The target was YwpF, a bacterial protein, and the sequence used may cover just one of its domains.

Target sequence: MKTFKLCTLRILMDESGRDTTIPLTIKDGLTVSTDQTAQWVAEIVVLENDQPIIDELFTKNLRALIEITISRPDNDPAAMIVTPLESTRLSEGVSYLFKGKMVMMKNDLSESILREVVEDHFTGEALIQEYKDRRSKRGAHITSIAKETFKQYLHENPSVS

The site consisted mostly of strands, with nonpolar side chains lying beside acidic ones. The binder was a 63-residue minibinder.

Starting sequence: MKDKTIDIELEDDNIVRLSKDGGKLYIYLIDPDGNTYDFEREREKYKSQVNFLIRIFRVLVLR

Backbone model:
Amino acid sequence: MKTFKLCTLRILMDESGRDTTIPLTIKDGLTVSTDQTAQWVAEIVVLENDQPIIDELFTKNLRALIEITISRPDNDPAAMIVTPLESTRLSEGVSYLFKGKMVMMKNDLSESILREVVEDHFTGEALIQEYKDRRSKRGAHITSIAKETFKQYLHENPSVS
Amino acid sequence: MKDKTIDIELEDDNIVRLSKDGGKLYIYLIDPDGNTYDFEREREKYKSQVNFLIRIFRVLVLR
Repeated sequence: MKTFKLCTLRILMDESGRDTTIPLTIKDGLTVSTDQTAQWVAEIVVLENDQPIIDELFTKNLRALIEITISRPDNDPAAMIVTPLESTRLSEGVSYLFKGKMVMMKNDLSESILREVVEDHFTGEALIQEYKDRRSKRGAHITSIAKETFKQYLHENPSVS
Repeated sequence: MKDKTIDIELEDDNIVRLSKDGGKLYIYLIDPDGNTYDFEREREKYKSQVNFLIRIFRVLVLR
């Protein structure tokens, strides 16, 4: 098992039907890659102002699709389907513990786009602008795919209690 | 299974060892050179990480 810093977290969607991206300000975050393929455990510590946003998930035991960055905040984000496990009052906030499955890694996105832009014969400033434009559009597309994957997951794994 | 030990690698290549023995939880830090320290020696440096790992240990190992 290996731990990684969980740097940022955004809620993309949840089991109740919420589909508005909600960034959380986290005081601290850690995640563990387990020995099982694509299975992770994550914790965030959230200060009082942001607790109501996440408390709904834990109170109602709602599964969610989240977007996280790991190790450094400027790394490409990953998507994870998560299940609430426990929340714990600390002296400096509340700890929220999830288990999850990694469902979308945005690794190689930048390289893939750059290869396409070069293959399409863009150069100089035009290359830079086309890369930025395609990256922006592909980010939204990847998010849409992750949301569809989450909806399919919920359909195939209905809530049991 | 009464007694359980797990080793968890941190990003700085230190290892946290959590061990339940005789109903008590023991926590050690193992540096990259293999030297082992009681957690209390490094408590402030790793406090949040170790507290997280204790919660994970309860969920993954003791359940």

The binder's first strand paired with the target's M1 and T3, while its helix lay across the target's L30, V32, V41 and L97, near D28, E43 and E86. All structures and effects came from computational assessment of the interface, with nothing measured experimentally. Each mutant carried substitutions in the binder and was compared with the reference, the best design up to that point.

## Mutant 1

F52→W + L60→K was predicted to be harmful. In the helix, F52 had nestled among the target's L30, V32, A42, E43 and L97, and L60 had touched its M1 and V41. The mutant could not be placed reliably, but extra bulk or a new charge may have suited these largely nonpolar surroundings poorly.

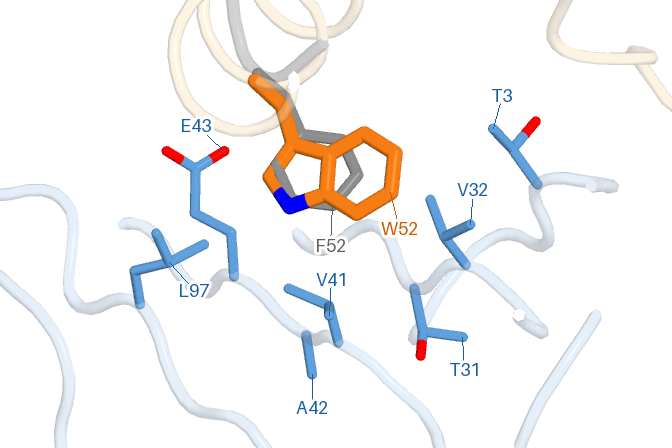
F52→W laid onto the earlier pose near target V32, E43 and L97, with the old side chain gray, the new one orange and target residues blue. Each close-up shows one of several predicted models, with close polar atoms joined by dashes; the discussion ignores those that don't recur across predictions.

## Mutant 2

E11→A + F52→Y was predicted to destabilize the complex. E11, in the loop after the first strand, had touched the target's F4 and hydrogen-bonded to its S71 and K5 backbone. Alanine's side chain cannot form such bonds, and tyrosine added a hydroxyl to the helix face. With the pose uncertain, neither could be singled out.

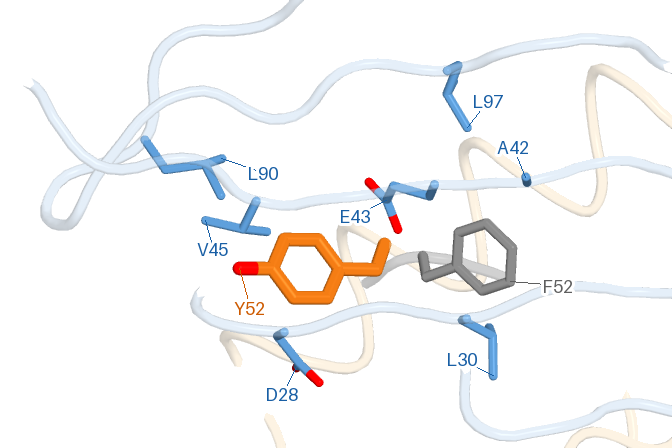
F52→Y with target L30, E43 and L97.

## Mutant 3

The prediction for L10→Q + R55→L was harmful, again without a dependable pose. Strand residue L10 had rested against the target's T3, while helix residue R55 had formed a salt bridge with its E43 and a hydrogen bond with S95. Leucine could supply neither of those bonds, a plausible cost.

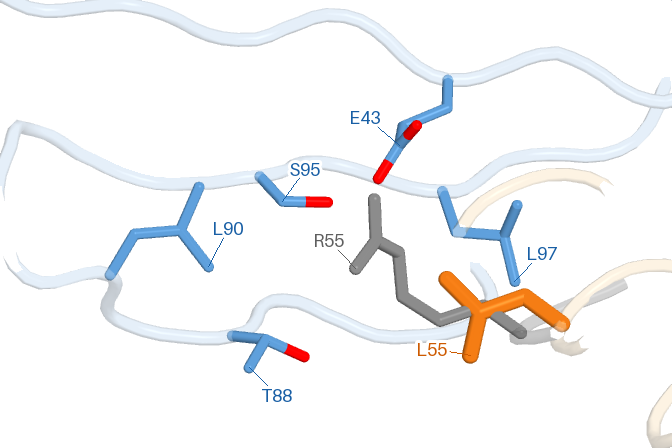
R55→L with target E43, S95 and L97.

## Mutant 4

I8→L + R55→Y was also predicted to be harmful. Position 8, beside the target's M1, stayed nonpolar, whereas position 55 lost the charge that complemented the target's E43. That loss seemed the likelier cause, although the new contacts could not be established.

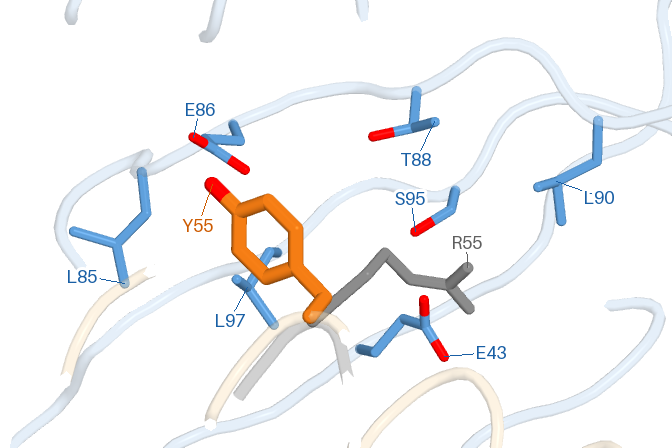
R55→Y laid onto the earlier pose near target E43, E86 and S95.

## Mutant 5

S48→R + I56→V was predicted to stabilize the complex and became the reference. Serine had hydrogen-bonded to the target's D28, whereas the longer arginine formed salt bridges with both D28 and E43 and lay against L30. Valine kept isoleucine's contacts with the target's V32 and V41, though binder R58 lost its salt bridge to target E86. Better charge pairing probably contributed, but the two helix substitutions were not separated.

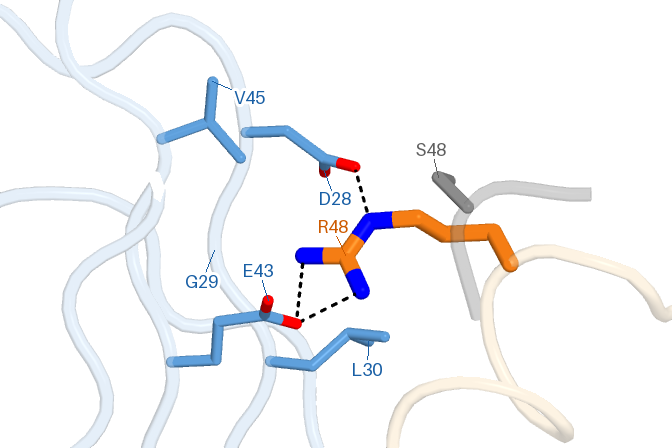
S48→R with target D28, L30 and E43.

## Mutant 6

R55→H + V56→I was predicted to be very harmful and left the pose unresolved. In the reference, R55 bridged the target's E43 and E86, a span that the shorter, mostly neutral histidine would struggle to cover. Isoleucine merely restored the starting residue, though it may have shared the cost.

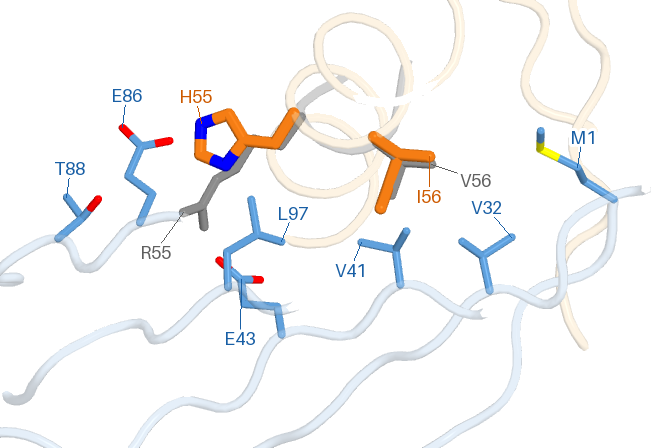
R55→H + V56→I with target V32, V41, E43 and E86.

## Mutant 7

A destabilized complex was predicted for I8→M + L10→Q. Methionine kept contact with the target's M1 but not K2. Glutamine added a hydrogen bond to the target's T3, yet binder E9 lost a backbone hydrogen bond to that same residue, so the new polar contact may have come at the strand's expense.

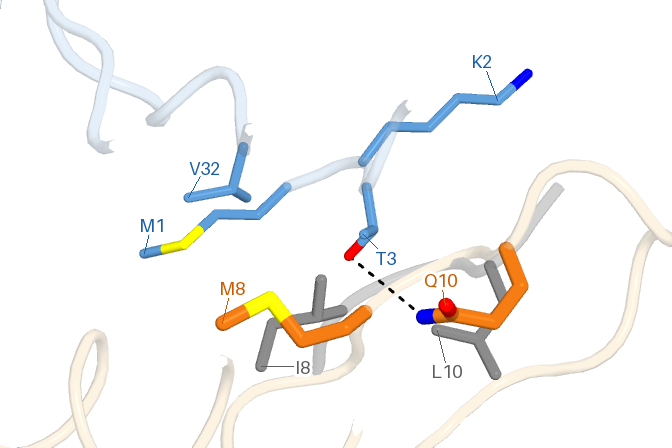
I8→M + L10→Q with target M1, K2 and T3.

## Mutant 8

I8→F + R63→Q was predicted to be helpful, and both substitutions were carried forward. Phenylalanine kept the target's M1 and exchanged K2 for the nonpolar V32, while binder D7 gained backbone pairing with target M1. Position 63, at the chain's end, made no lasting contact before or after, so the ring's longer reach was the likelier explanation.

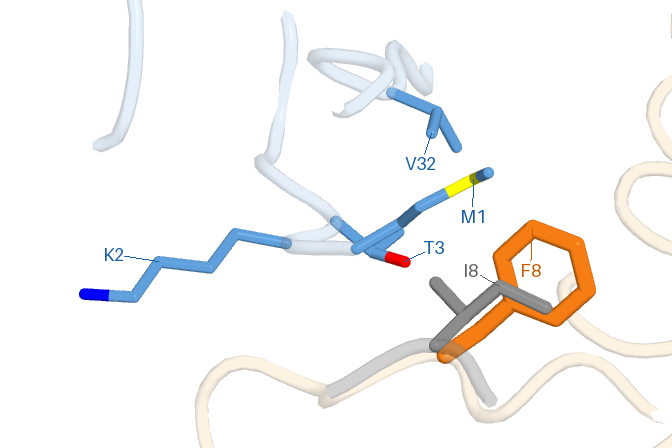
I8→F with target M1, K2 and V32.

## Mutant 9

F8→W + E9→Y + Q49→H + L53→V was predicted to destabilize the complex greatly. Tryptophan still reached the target's M1 and V32, and histidine its L30, while position 53 remained marginal. Tyrosine preserved the strand pairing but lost another hydrogen bond to the target's T3 backbone, and binder I6 and L10 lost their contacts. Bulkier rings may have disturbed the strand, though these modest shifts did not fully explain the drop.

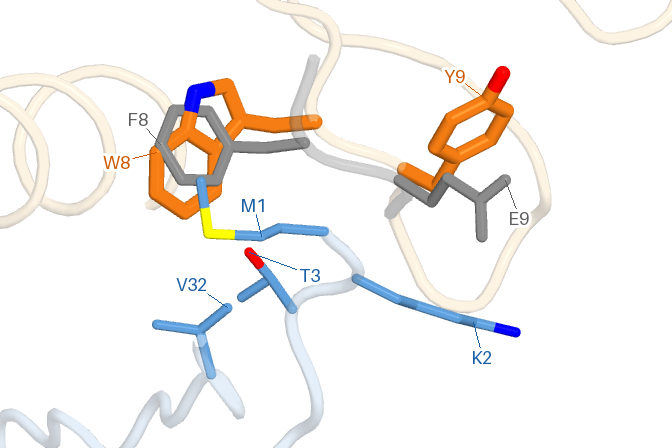
F8→W + E9→Y with target M1, K2, T3 and V32.

## Mutant 10

For E9→Y + R55→Y, the predicted harm was large. Y9 stayed paired with the target's strand but no longer touched its K2. Y55 leaned against the target's L85 and L97, giving up the salt bridges to E43 and E86 and the hydrogen bond to S95. Nonpolar contact apparently made a poor replacement, although removing the acid near target K2 may also have mattered.

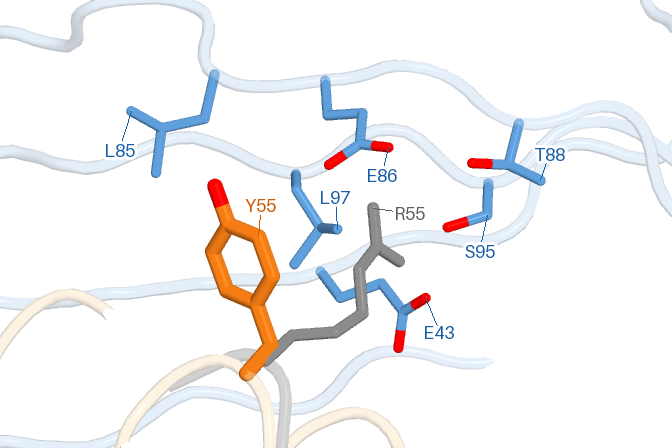
R55→Y with target E43, L85, E86 and L97.

## Mutant 11

R48→L + F52→Y was predicted to be harmless but no better, so the reference stood. Leucine lost the salt bridges and only grazed the target's D28. Tyrosine shifted from the target's V32 and L97 toward D28, G29 and V45, perhaps compensating in the space arginine had left. R48 was thus dispensable in this combination.

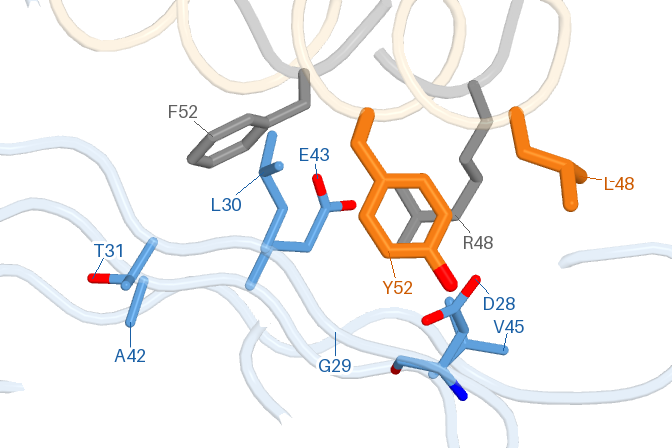
R48→L + F52→Y with target D28, L30, E43 and V45.

## Mutant 12

E11→Q + R58→Y was predicted to be neutral and was not kept. Glutamine stayed against the target's F4 but lost the hydrogen bonds to K5 and S71, which suggested that they were not essential. In the helix, R58 had only brushed the target's E86, and tyrosine found no regular partner.

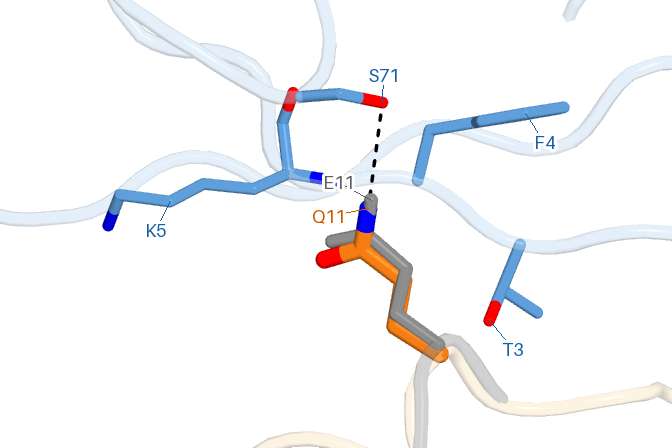
E11→Q with target F4, K5 and S71.

## Mutant 13

L10→T + L60→F was predicted to be harmful. The smaller threonine scarcely reached the target's T3, and phenylalanine moved from its M1 to T34. Looser packing around the start of the target chain was a plausible cause.

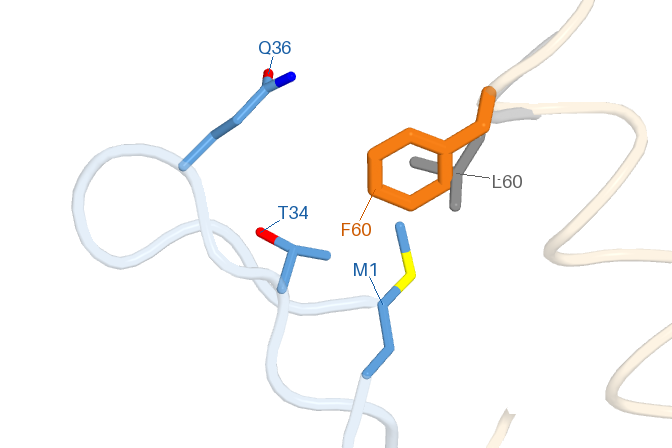
L60→F with target M1, T34 and Q36.

## Mutant 14

With E11→Q + L60→F, the complex was predicted to be destabilized. Glutamine retained the target's F4 and S71 but lost the bond to K5, while phenylalanine touched both M1 and T34. Since Q11 had been tolerated in mutant 12, F60 or the combination was suspect, though the contacts showed no clear reason.

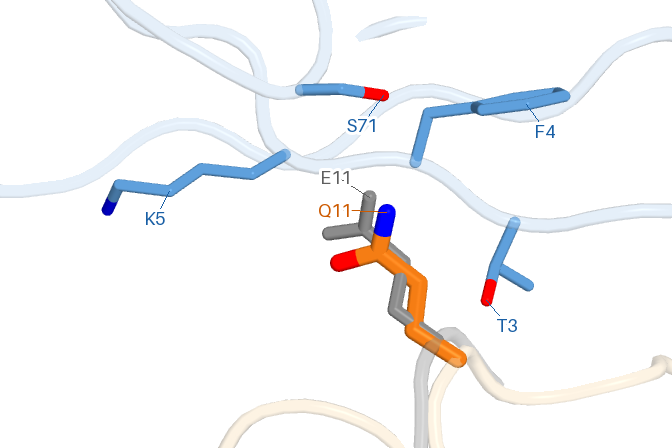
E11→Q with target F4, K5 and S71.

## Mutant 15

D7→K + L10→V + E11→D + V59→E was predicted to be strongly harmful. Lysine preserved backbone pairing with the target's M1, but valine hardly reached T3, and the shorter aspartate lost all of E11's contacts. In the helix, E59 put a charge against the target's nonpolar L85. Any of these could have contributed.

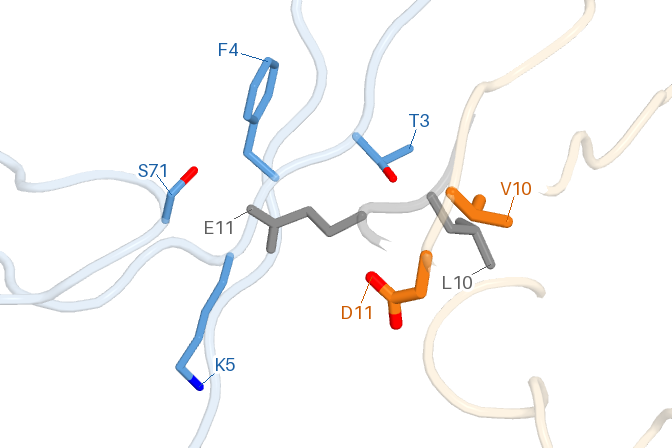
L10→V + E11→D with target T3, F4, K5 and S71.

## Mutant 16

E11→V + L60→F was predicted to be harmless, leaving the reference unchanged. Valine gave up the bonds to the target's K5 and S71 but lay against T3 and F4. Target K2 gained backbone hydrogen bonds with binder L10 and V11 and a salt bridge with binder D13. This rearrangement may have offset any cost of F60, which again touched the target's M1 and T34.

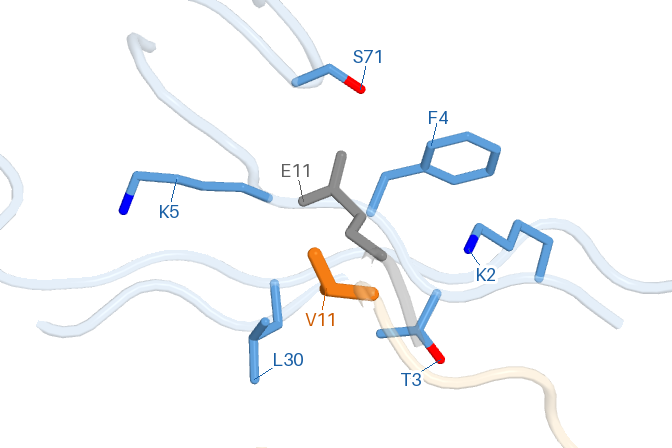
E11→V with target K2, T3 and F4.

## Mutant 17

In the binder, M1→E + I15→T + F39→D + E42→F was predicted to be helpful and became the reference. Positions 1 and 39 lay in loops, 15 in the second strand and 42 in the helix. None engaged the target consistently before or after, so the contacts did not explain the gain.

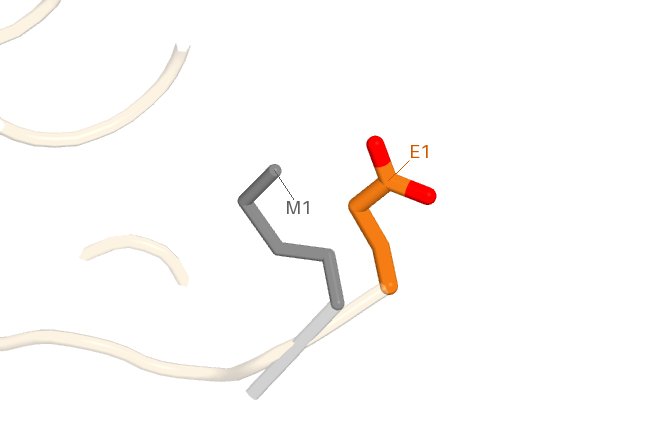
Binder M1→E, with no target residue close enough to be drawn.

## What the target wanted

Mutant 17 was the best design overall, combining its substitutions with those of mutants 5 and 8. It was predicted to be far more helpful to binding than the starting sequence, and its modelled interface was confident.

Final sequence: EKDKTIDFELEDDNTVRLSKDGGKLYIYLIDPDGNTYDDERFREKYKRQVNFLIRVFRVLVLQ

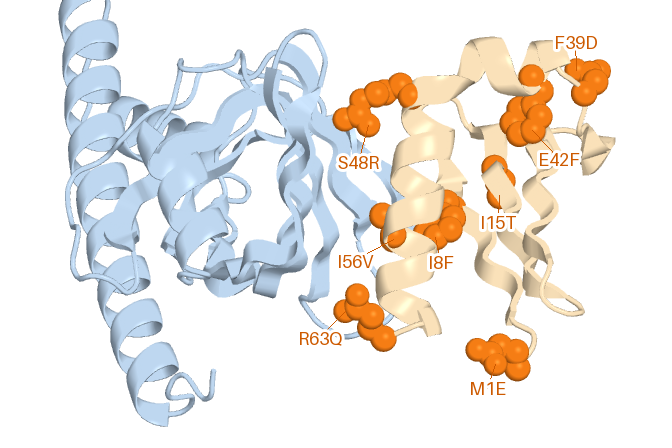
The final complex, with the target pale blue, the binder pale orange and side chains that differ from the start as orange spheres.

Because substitutions came in groups, preferences at single positions remained inferences. The predictions favored a binder strand paired through D7 and E9 with the target's M1 and T3, with phenylalanine at 8 reaching target V32 and leucine at 10 against target T3. Position 11 tolerated glutamate, glutamine or valine in some combinations, each touching the target's F4.

On the helix, they favored an aromatic ring at 52 and aliphatic residues at 56, 59 and 60 over the target's nonpolar patch, with arginine at 55 spanning the target's E43 and E86. Arginine at 48 suited the target's D28 and E43, although leucine with Y52 did about as well.

The predictions weighed most consistently against replacing R55 or L10. Mutants with tyrosine at 9, tryptophan at 8 or 52, alanine or aspartate at 11, or a charge at 59 or 60 also fared worse.